The target was a bacterial DUF4325 domain-containing protein.

Target sequence: MNRINIATDFSRTPGARFVDDGPFSGEEFRLSILVPLFRDENDNSKIVIDLDGCAGFPTSFLEEAFGGIARDYGAKRCLDRFIFKSSEDPLLVEEITQYIKDAR

Starting minibinder sequence: MEERRREEEEREELLREFLEFLREVLEWLEERRRRGDEEFARDIEEAAEVVGFFLRSYEKDPRDARRDLERFKRRMRRKMR

Folding the sequences together gives this model.
């Protein structure tokens, strides 16, 4: 089972949308962390995404990371694989899920 | 023209709301500084990061900035209680 804690595995302070906009971007997270997990089209194992521990999440970061991966690998597959944990901000799960659904 | 005026009004209200909430956060941080709370420096750095990306969003897309402000409020209210 793949488990990712964004705060410890990537950054406590997620940044802007694109790599060119600054460090710890949604694009960087998507390309370095998420894409490797989705590259094998036959891998449908769950991916636990732990959102606790970060200072906050810019909308642009979340949409690029999770909307972006859904655009490339399909929203349904993302929704089937991702298990979001967000005890610090439970509403964040619904917000990210919507970015995935809207990514078409 | 009406859309532009409405956007300006929304942007101004958003900035007012942000500054008012930021004042609350700063008062809370000052109290923690006086108590010698060991997490004070971390909380200041985290607040500064959120302020930074709010201002960037505020300039580019007020809808994103609204969402970013609501997340900031939710997080800080949990910490301040």
């Amino acid at each position: 089972m793949n488990r990712i804690n964004i705060a410890t595995d990537f950054s406590r302070t997620p940044g802007a949308r694109f790599v060119d906009d600054g460090p710890f971007s949604g694009e960087e997270f998507r390309l370095s962390i998420l894409v490797p997990l989705f590259r094998d089209e036959n891998d449908n194992s769950k991916i636990v995404i732990d959102l606790d521990g970060c200072a906050g999440f810019p909308t642009s970061f979340l949409e690029e990371a999770f909307g972006g991966i859904a655009r490339d690998y399909g929203a349904k597959r993302c929704l089937d694989r991702f298990i979001f944990k967000s005890s610090e901000d439970p509403l964040l799960v619904e917000e990210i899920t919507q970015y995935i659904k809207d990514a078409r | 023209m009406e859309e532009r005026r409405r956007e300006e009004e929304e942007r101004e209200e958003l900035l007012r709301e942000f500054l008012e909430f930021l004042r609350e956060v700063l008062e809370w941080l000052e109290e923690r500084r006086r108590r010698g709370d060991e997490e004070f420096a971390r909380d200041i750095e985290e607040a500064a990061e959120v302020v930074g990306f709010f201002l960037r969003s505020y300039e580019k897309d007020p809808r994103d900035a609204r969402r970013d402000l609501e997340r900031f409020k939710r997080r800080m209210r949990r910490k301040m209680r």

All structures and binding outcomes here were predictions, with no experimental measurements behind them.

The first mutant combined p.Glu46Gln and p.Asp64His. Binder Glu46 had formed a salt bridge with target Arg12 and rested against Ala55, while binder Asp64 lay against target Thr59. The pair was judged a predicted loss for binding. His64 still met Thr59, but Gln46 held no lasting contact. Binder Glu49 took over the Arg12 bridge, so the contacts did not clearly explain the loss.

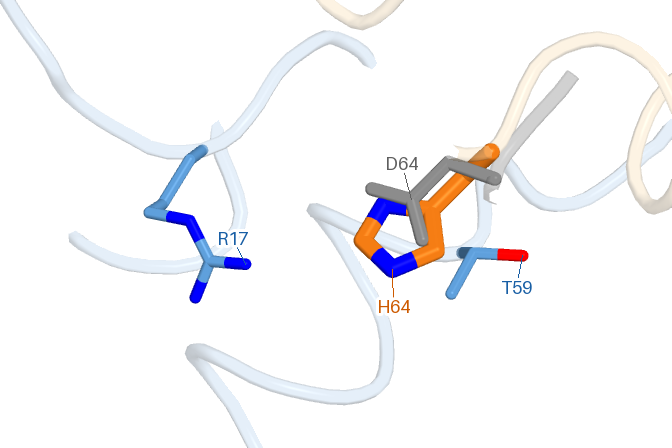
The p.Asp64His change near target Arg17 and Thr59, with the old side chain gray, the new one orange and target residues blue. In every panel, a dashed line is a polar contact in that particular model; a bond that most other predictions lack is treated as absent in the text.

Next came p.Arg71Trp with p.Arg75Tyr, in the binder's third helix. Arg71 had hydrogen-bonded to the target's Phe57 backbone, Thr59 and Tyr99, touched Leu92 and paired with Glu95. Arg75 had bonded to the target's Cys54 and Ala55 backbone and paired with Glu88. With these changes, predicted binding went down sharply, and no reliable complex emerged. Aromatic rings probably could not replace arginine's charge and multiple hydrogen-bond donors.

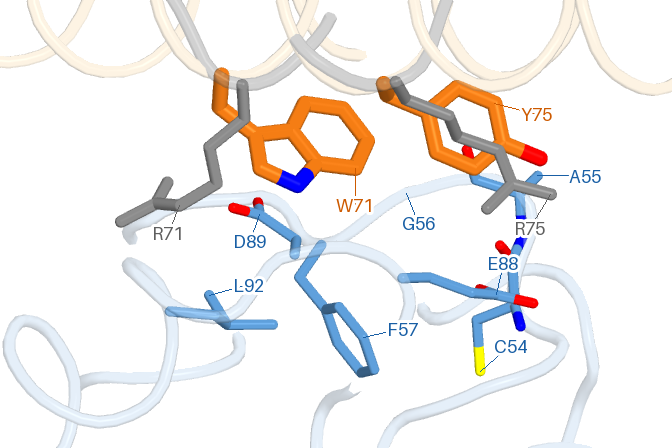
The p.Arg71Trp and p.Arg75Tyr changes, overlaid on the earlier pose, near target Ala55, Phe57 and Glu88.

The same arginines were replaced in p.Arg71Asn with p.Arg75Tyr. Binding dropped steeply in the model, and the binder's placement was uncertain. Asparagine, though polar, is short and neutral, but the shared Tyr75 could also have been responsible.

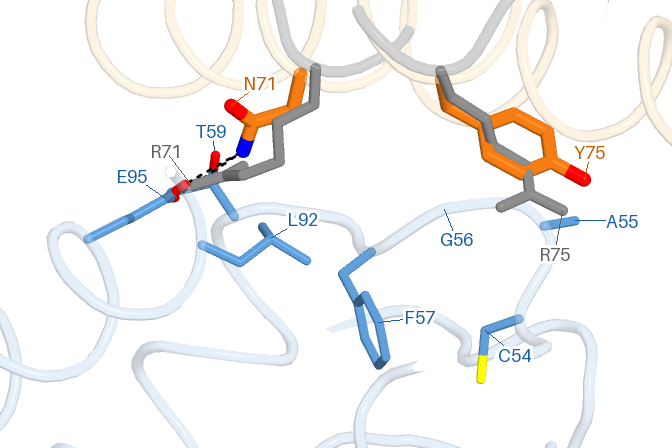
The p.Arg71Asn and p.Arg75Tyr changes near target Ala55, Phe57 and Glu95.

In p.Val50Glu with p.Arg74Trp, the old valine had grazed target Ala55, and the arginine had bridged target Asp89 and Glu95 while lying against Leu91. The pair seemed to hurt predicted binding badly, leaving no dependable arrangement. Removing a positive charge and adding a negative one probably suited this acidic surface poorly.

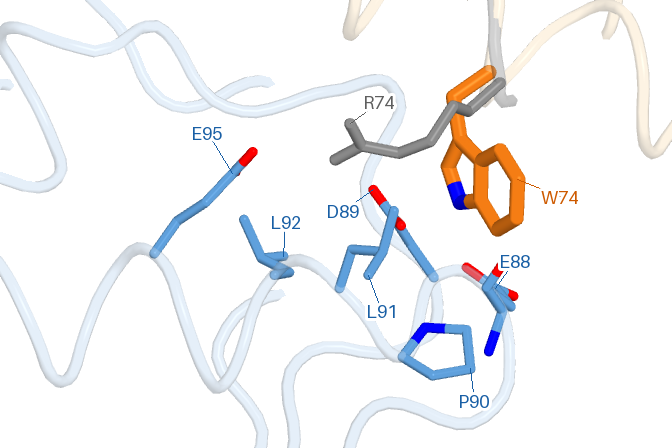
The p.Arg74Trp change, overlaid on the earlier pose, near target Asp89, Leu91 and Glu95.

Another mutant joined p.Arg56Lys, at a residue that had brushed target Ala16, to p.Arg74Asn, at the partner of target Asp89 and Glu95. This was a large predicted loss, without a trustworthy complex. Lysine preserved the charge at a marginal contact, making the loss of Arg74's salt bridges the likelier cause.

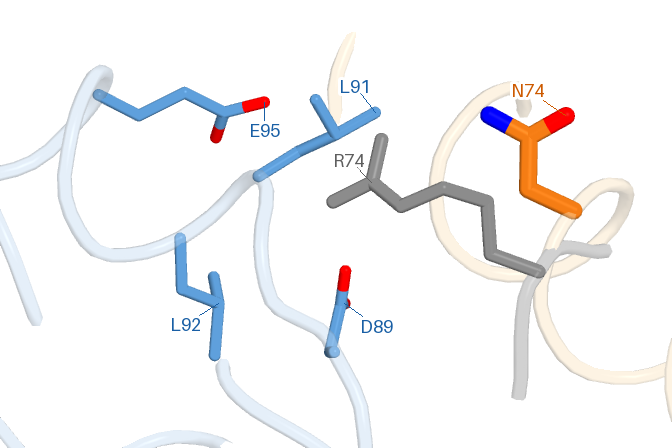
The p.Arg74Asn change near target Asp89, Leu91 and Glu95.

The p.Asp68Gln change, at a residue hydrogen-bonded to the backbone and side chain of target Thr59, accompanied p.Arg71Trp, at Thr59's arginine partner. Computed binding went far down. The binder settled differently, with Gln68 against target Pro23 and Trp71 against Asp21, Gly22 and Pro23. The bonds around Thr59 had probably helped fix its original position.

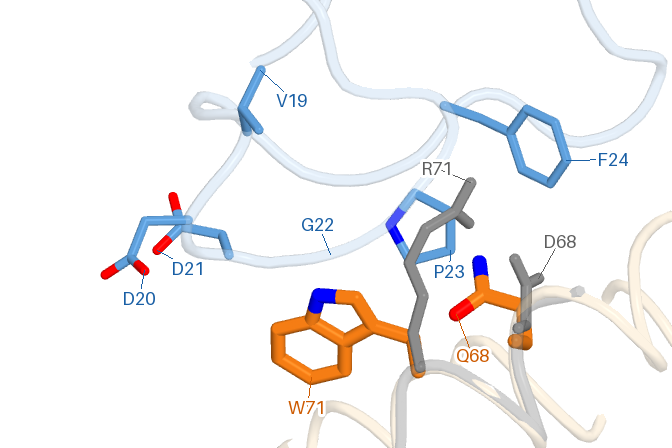
The p.Arg71Trp and p.Asp68Gln changes near target Asp21, Gly22 and Pro23, with the old binder overlaid on the new pose.

Alanines were tested in p.Arg42Ala with p.Arg74Ala. Binder Arg42 had pressed against the similarly charged target Arg12, while Arg74 bridged the target's acidic residues. Modelled binding fell heavily, and docking became uncertain. Any relief from repulsion was apparently outweighed by losing those bridges.

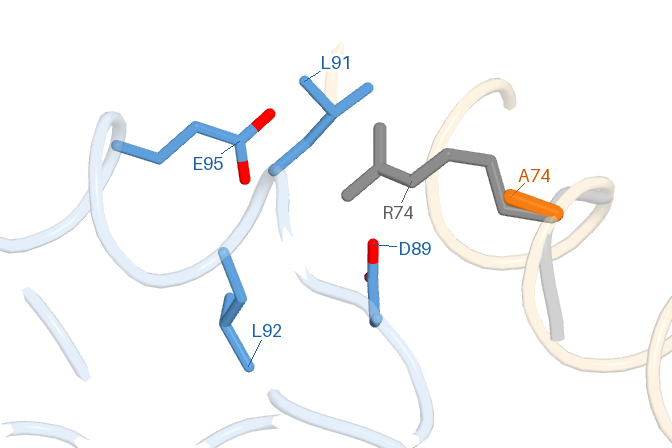
The p.Arg74Ala change, overlaid on the earlier pose, near target Asp89 and Glu95.

The pair p.Asp64Ser and p.Asp68Tyr replaced aspartates that had, respectively, touched and hydrogen-bonded to target Thr59. It appeared very harmful to predicted binding, and no convincing complex formed. A bulky ring probably could not reproduce Asp68's close polar fit.

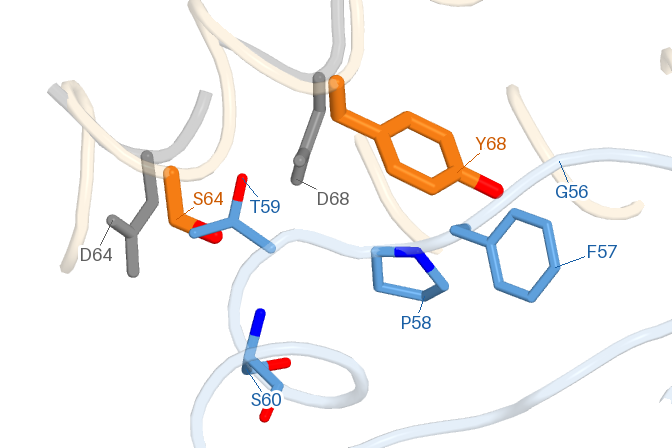
The p.Asp68Tyr and p.Asp64Ser changes, overlaid on the earlier pose, near target Pro58, Thr59 and Ser60.

With p.Arg56Tyr and p.Arg74Ile, the binder exchanged its light contact with target Ala16 and its partner for Asp89, Leu91 and Glu95. The prediction was a severe loss, with the pose unresolved. Isoleucine might suit the leucine, but it could offer the acids nothing.

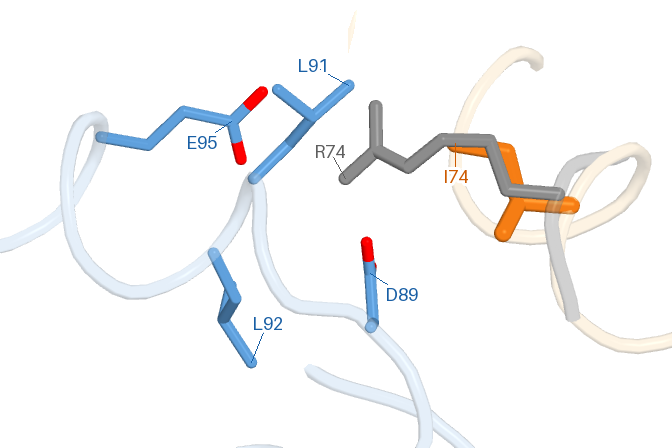
The p.Arg74Ile change, overlaid on the earlier pose, near target Asp89, Leu91 and Glu95.

Glutamate replaced both hydrogen-bonding partners of target Thr59 in p.Asp68Glu with p.Arg71Glu. Expected binding went down greatly, and the binder found no secure placement. Position 68 kept its charge but lengthened, while the reversal at 71 probably repelled target Glu95.

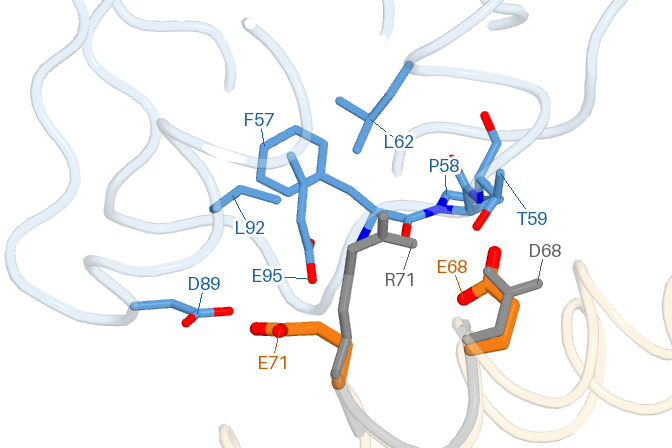
The p.Arg71Glu and p.Asp68Glu changes, overlaid on the earlier pose, near target Thr59 and Glu95.

The next mutant carried p.Glu24Lys and p.Glu46Ile. Binder Glu24, in the first helix, had no persistent target contact, whereas Glu46 had met target Arg12 and Ala55. Binding rose in the model, and this mutant became the current lead. Lys24 stayed clear of the target, and Ile46 lay against Ala55. Binder Glu45 now bridged target Arg12, binder Glu49 reached Ala55, and binder Asp64 bridged target Arg17. A nonpolar side chain may have suited alanine's methyl group better than glutamate or glutamine, although neither change was tested alone.

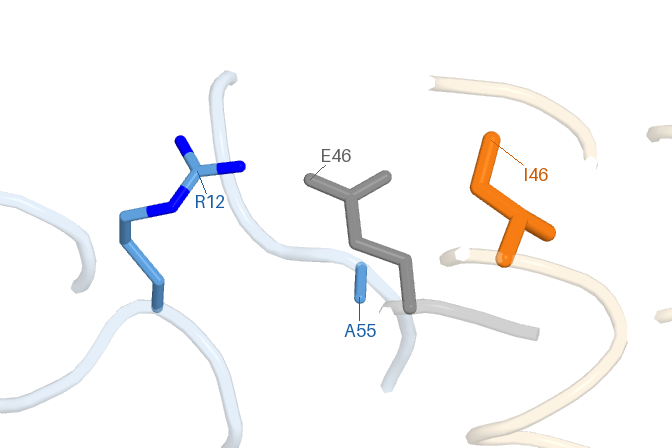
The p.Glu46Ile change near target Arg12 and Ala55.

On this lead, p.Arg56Leu altered a residue skimming target Gly15, Ala16 and Pro58, and p.Arg71Asp altered the partner of target Phe57, Thr59, Tyr99 and Glu95. Together they seemed to damage predicted binding severely, giving no credible pose. Aspartate probably lacked both the reach and the charge required.

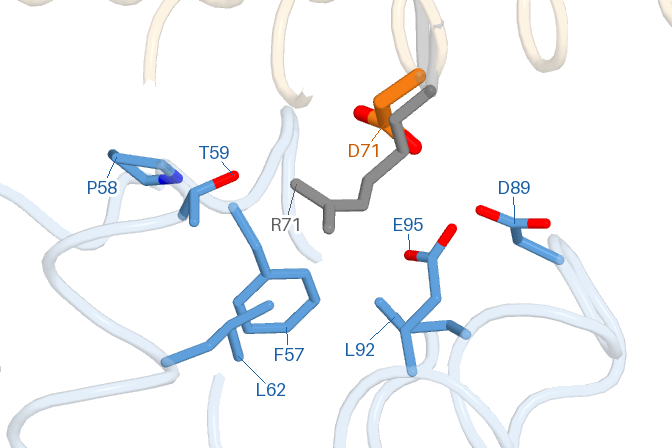
The p.Arg71Asp change, overlaid on the earlier pose, near target Phe57, Thr59 and Glu95.

In p.Arg67Phe with p.Arg74His, the former arginine had rested on target Thr59 and the latter had bridged Asp89 and Glu95. This amounted to a major predicted loss against the current lead, with no well-defined complex. Histidine, shorter and mostly neutral, was probably a poor partner for those acids.

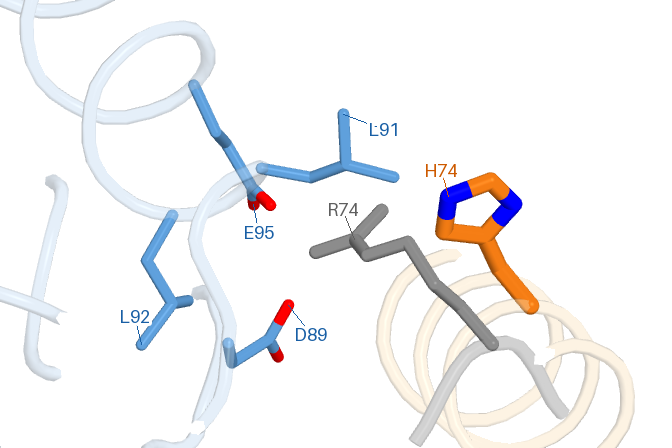
The p.Arg74His change near target Asp89, Leu91 and Glu95.

The changes p.Glu45Asp and p.Arg67His shortened the residues meeting target Arg12 and Thr59, respectively. Computed binding went down sharply. Asp45 lost its hold, His67 only brushed Thr59, and binder Phe53 and Asp64 lost contact with target Phe57 and Arg17, respectively. Reach apparently mattered even where charge was preserved.

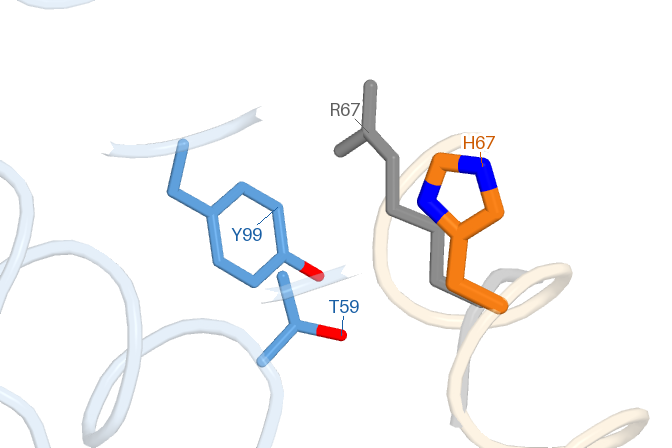
The p.Arg67His change near target Thr59 and Tyr99.

In the binder's second helix, p.Glu49Val replaced a contact with target Thr13 and Ala55, and p.Phe53Ile a ring lying on target Gly56, Phe57 and Pro58. Modelled binding held about steady, and the current lead was retained. Val49 kept only Ala55, and binder Asp64 lost its bridge to target Arg17. Ile53 covered the same stretch as phenylalanine, suggesting that an aromatic ring was unnecessary.

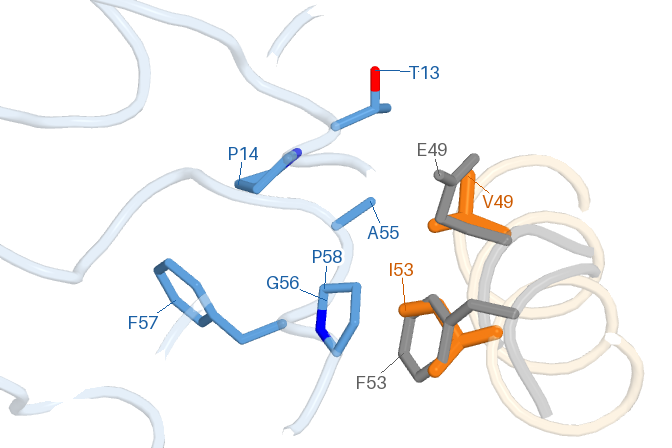
The p.Phe53Ile and p.Glu49Val changes near target Thr13, Ala55, Phe57 and Pro58.

The pair p.Glu49Ser and p.Arg78Leu altered the same glutamate and an arginine hydrogen-bonded to the target's Glu88 backbone. It seemed to hurt predicted binding. Ser49 only skimmed target Ala55 and Gly56, and Leu78 only grazed Glu88. Serine was probably too small to pack well, and leucine's side chain could not donate a hydrogen bond.

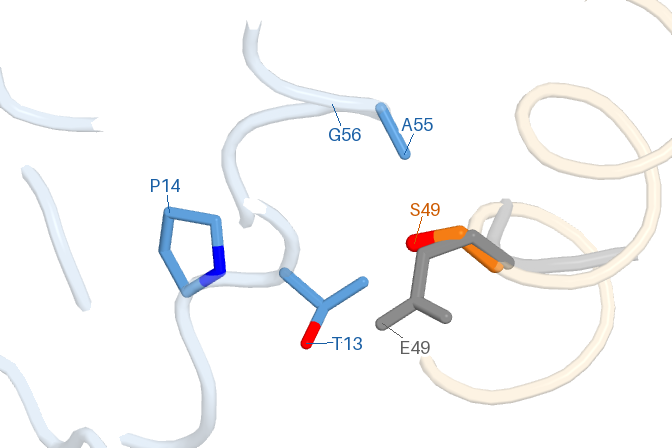
The p.Glu49Ser change near target Thr13, Ala55 and Gly56.

Then p.Val50Asn was combined with p.Phe53Ile. The valine had no stable target contact in the current lead, while the phenylalanine covered target Gly56 to Pro58. This was a predicted gain, and both changes were carried forward. Asn50 hydrogen-bonded to the target's Ala55 backbone and Ile53 preserved the packing, although the bridge from binder Asp64 to target Arg17 disappeared. Since Ile53 had also appeared in a neutral mutant, the new bond was a plausible but unproven explanation.

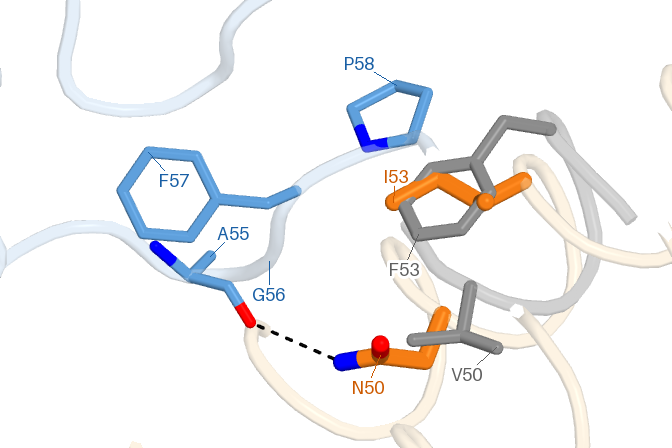
The p.Phe53Ile and p.Val50Asn changes near target Ala55, Gly56, Phe57 and Pro58.

With p.Glu45Ser and p.Arg71Glu, the salt-bridge partners of target Arg12 and Glu95 were replaced. Predicted binding went far below the current lead's, and the complex was uncertain. Neither replacement could form its predecessor's bridge, and Glu71 probably added repulsion.

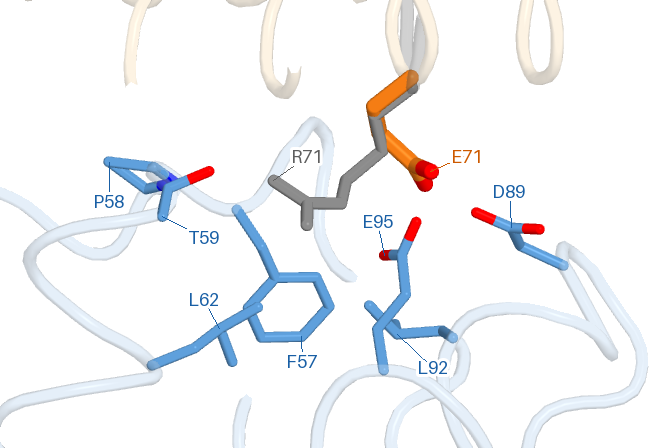
The p.Arg71Glu change, overlaid on the earlier pose, near target Phe57, Thr59 and Glu95.

In p.Ile53Val with p.Arg67Gln, the old residues had lain against target Gly56 to Pro58 and Thr59, respectively. Binding held roughly steady in the model, so the current lead stood. Val53 touched only Pro58, while Gln67 kept Thr59 and hydrogen-bonded to target Tyr99. The added bond may have offset the reduced packing.

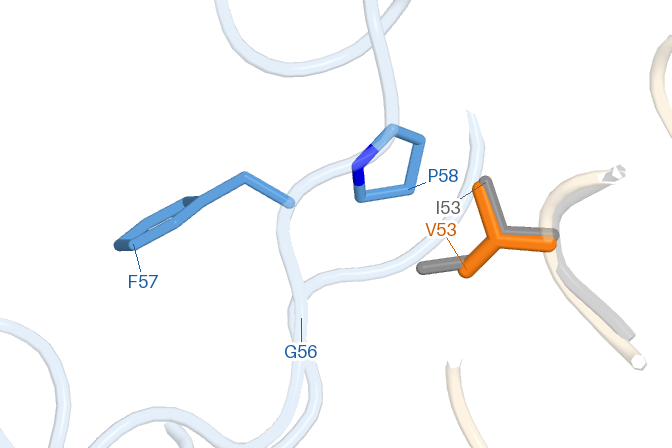
The p.Ile53Val change near target Gly56, Phe57 and Pro58.

The best design therefore carried p.Glu24Lys, p.Glu46Ile, p.Val50Asn and p.Phe53Ile. It was predicted to bind far better than the starting binder, through a confidently modelled interface.

Final sequence: MEERRREEEEREELLREFLEFLRKVLEWLEERRRRGDEEFARDIEIAAENVGIFLRSYEKDPRDARRDLERFKRRMRRKMR

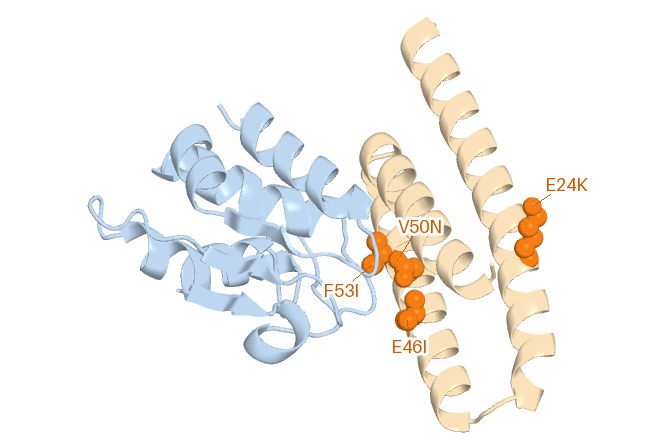
The final complex, with the target pale blue, the binder pale orange and side chains differing from the start as orange spheres.

The predictions favored a third helix with long, positively charged hydrogen-bond donors: Arg71, Arg74, Arg75 and Arg78, facing the target's Glu88, Asp89, Glu95 and exposed backbone. They also favored the short Asp68 against target Thr59, with a long polar residue, arginine or glutamine, at binder position 67. Every mutant replacing binder Asp68, Arg71, Arg74 or Arg75 fared far worse in the model, although each carried a second change.

On the second helix, the predictions favored Glu45 reaching target Arg12, nonpolar Ile46 and a residue larger than serine at 49 against target Ala55, Asn50 bonding to that alanine's backbone, and isoleucine or phenylalanine at 53 covering target Gly56 to Pro58. They argued against shortening the salt-bridge partners, placing rings in the polar network around target Thr59, or presenting neutral or acidic side chains to the target's acidic patch.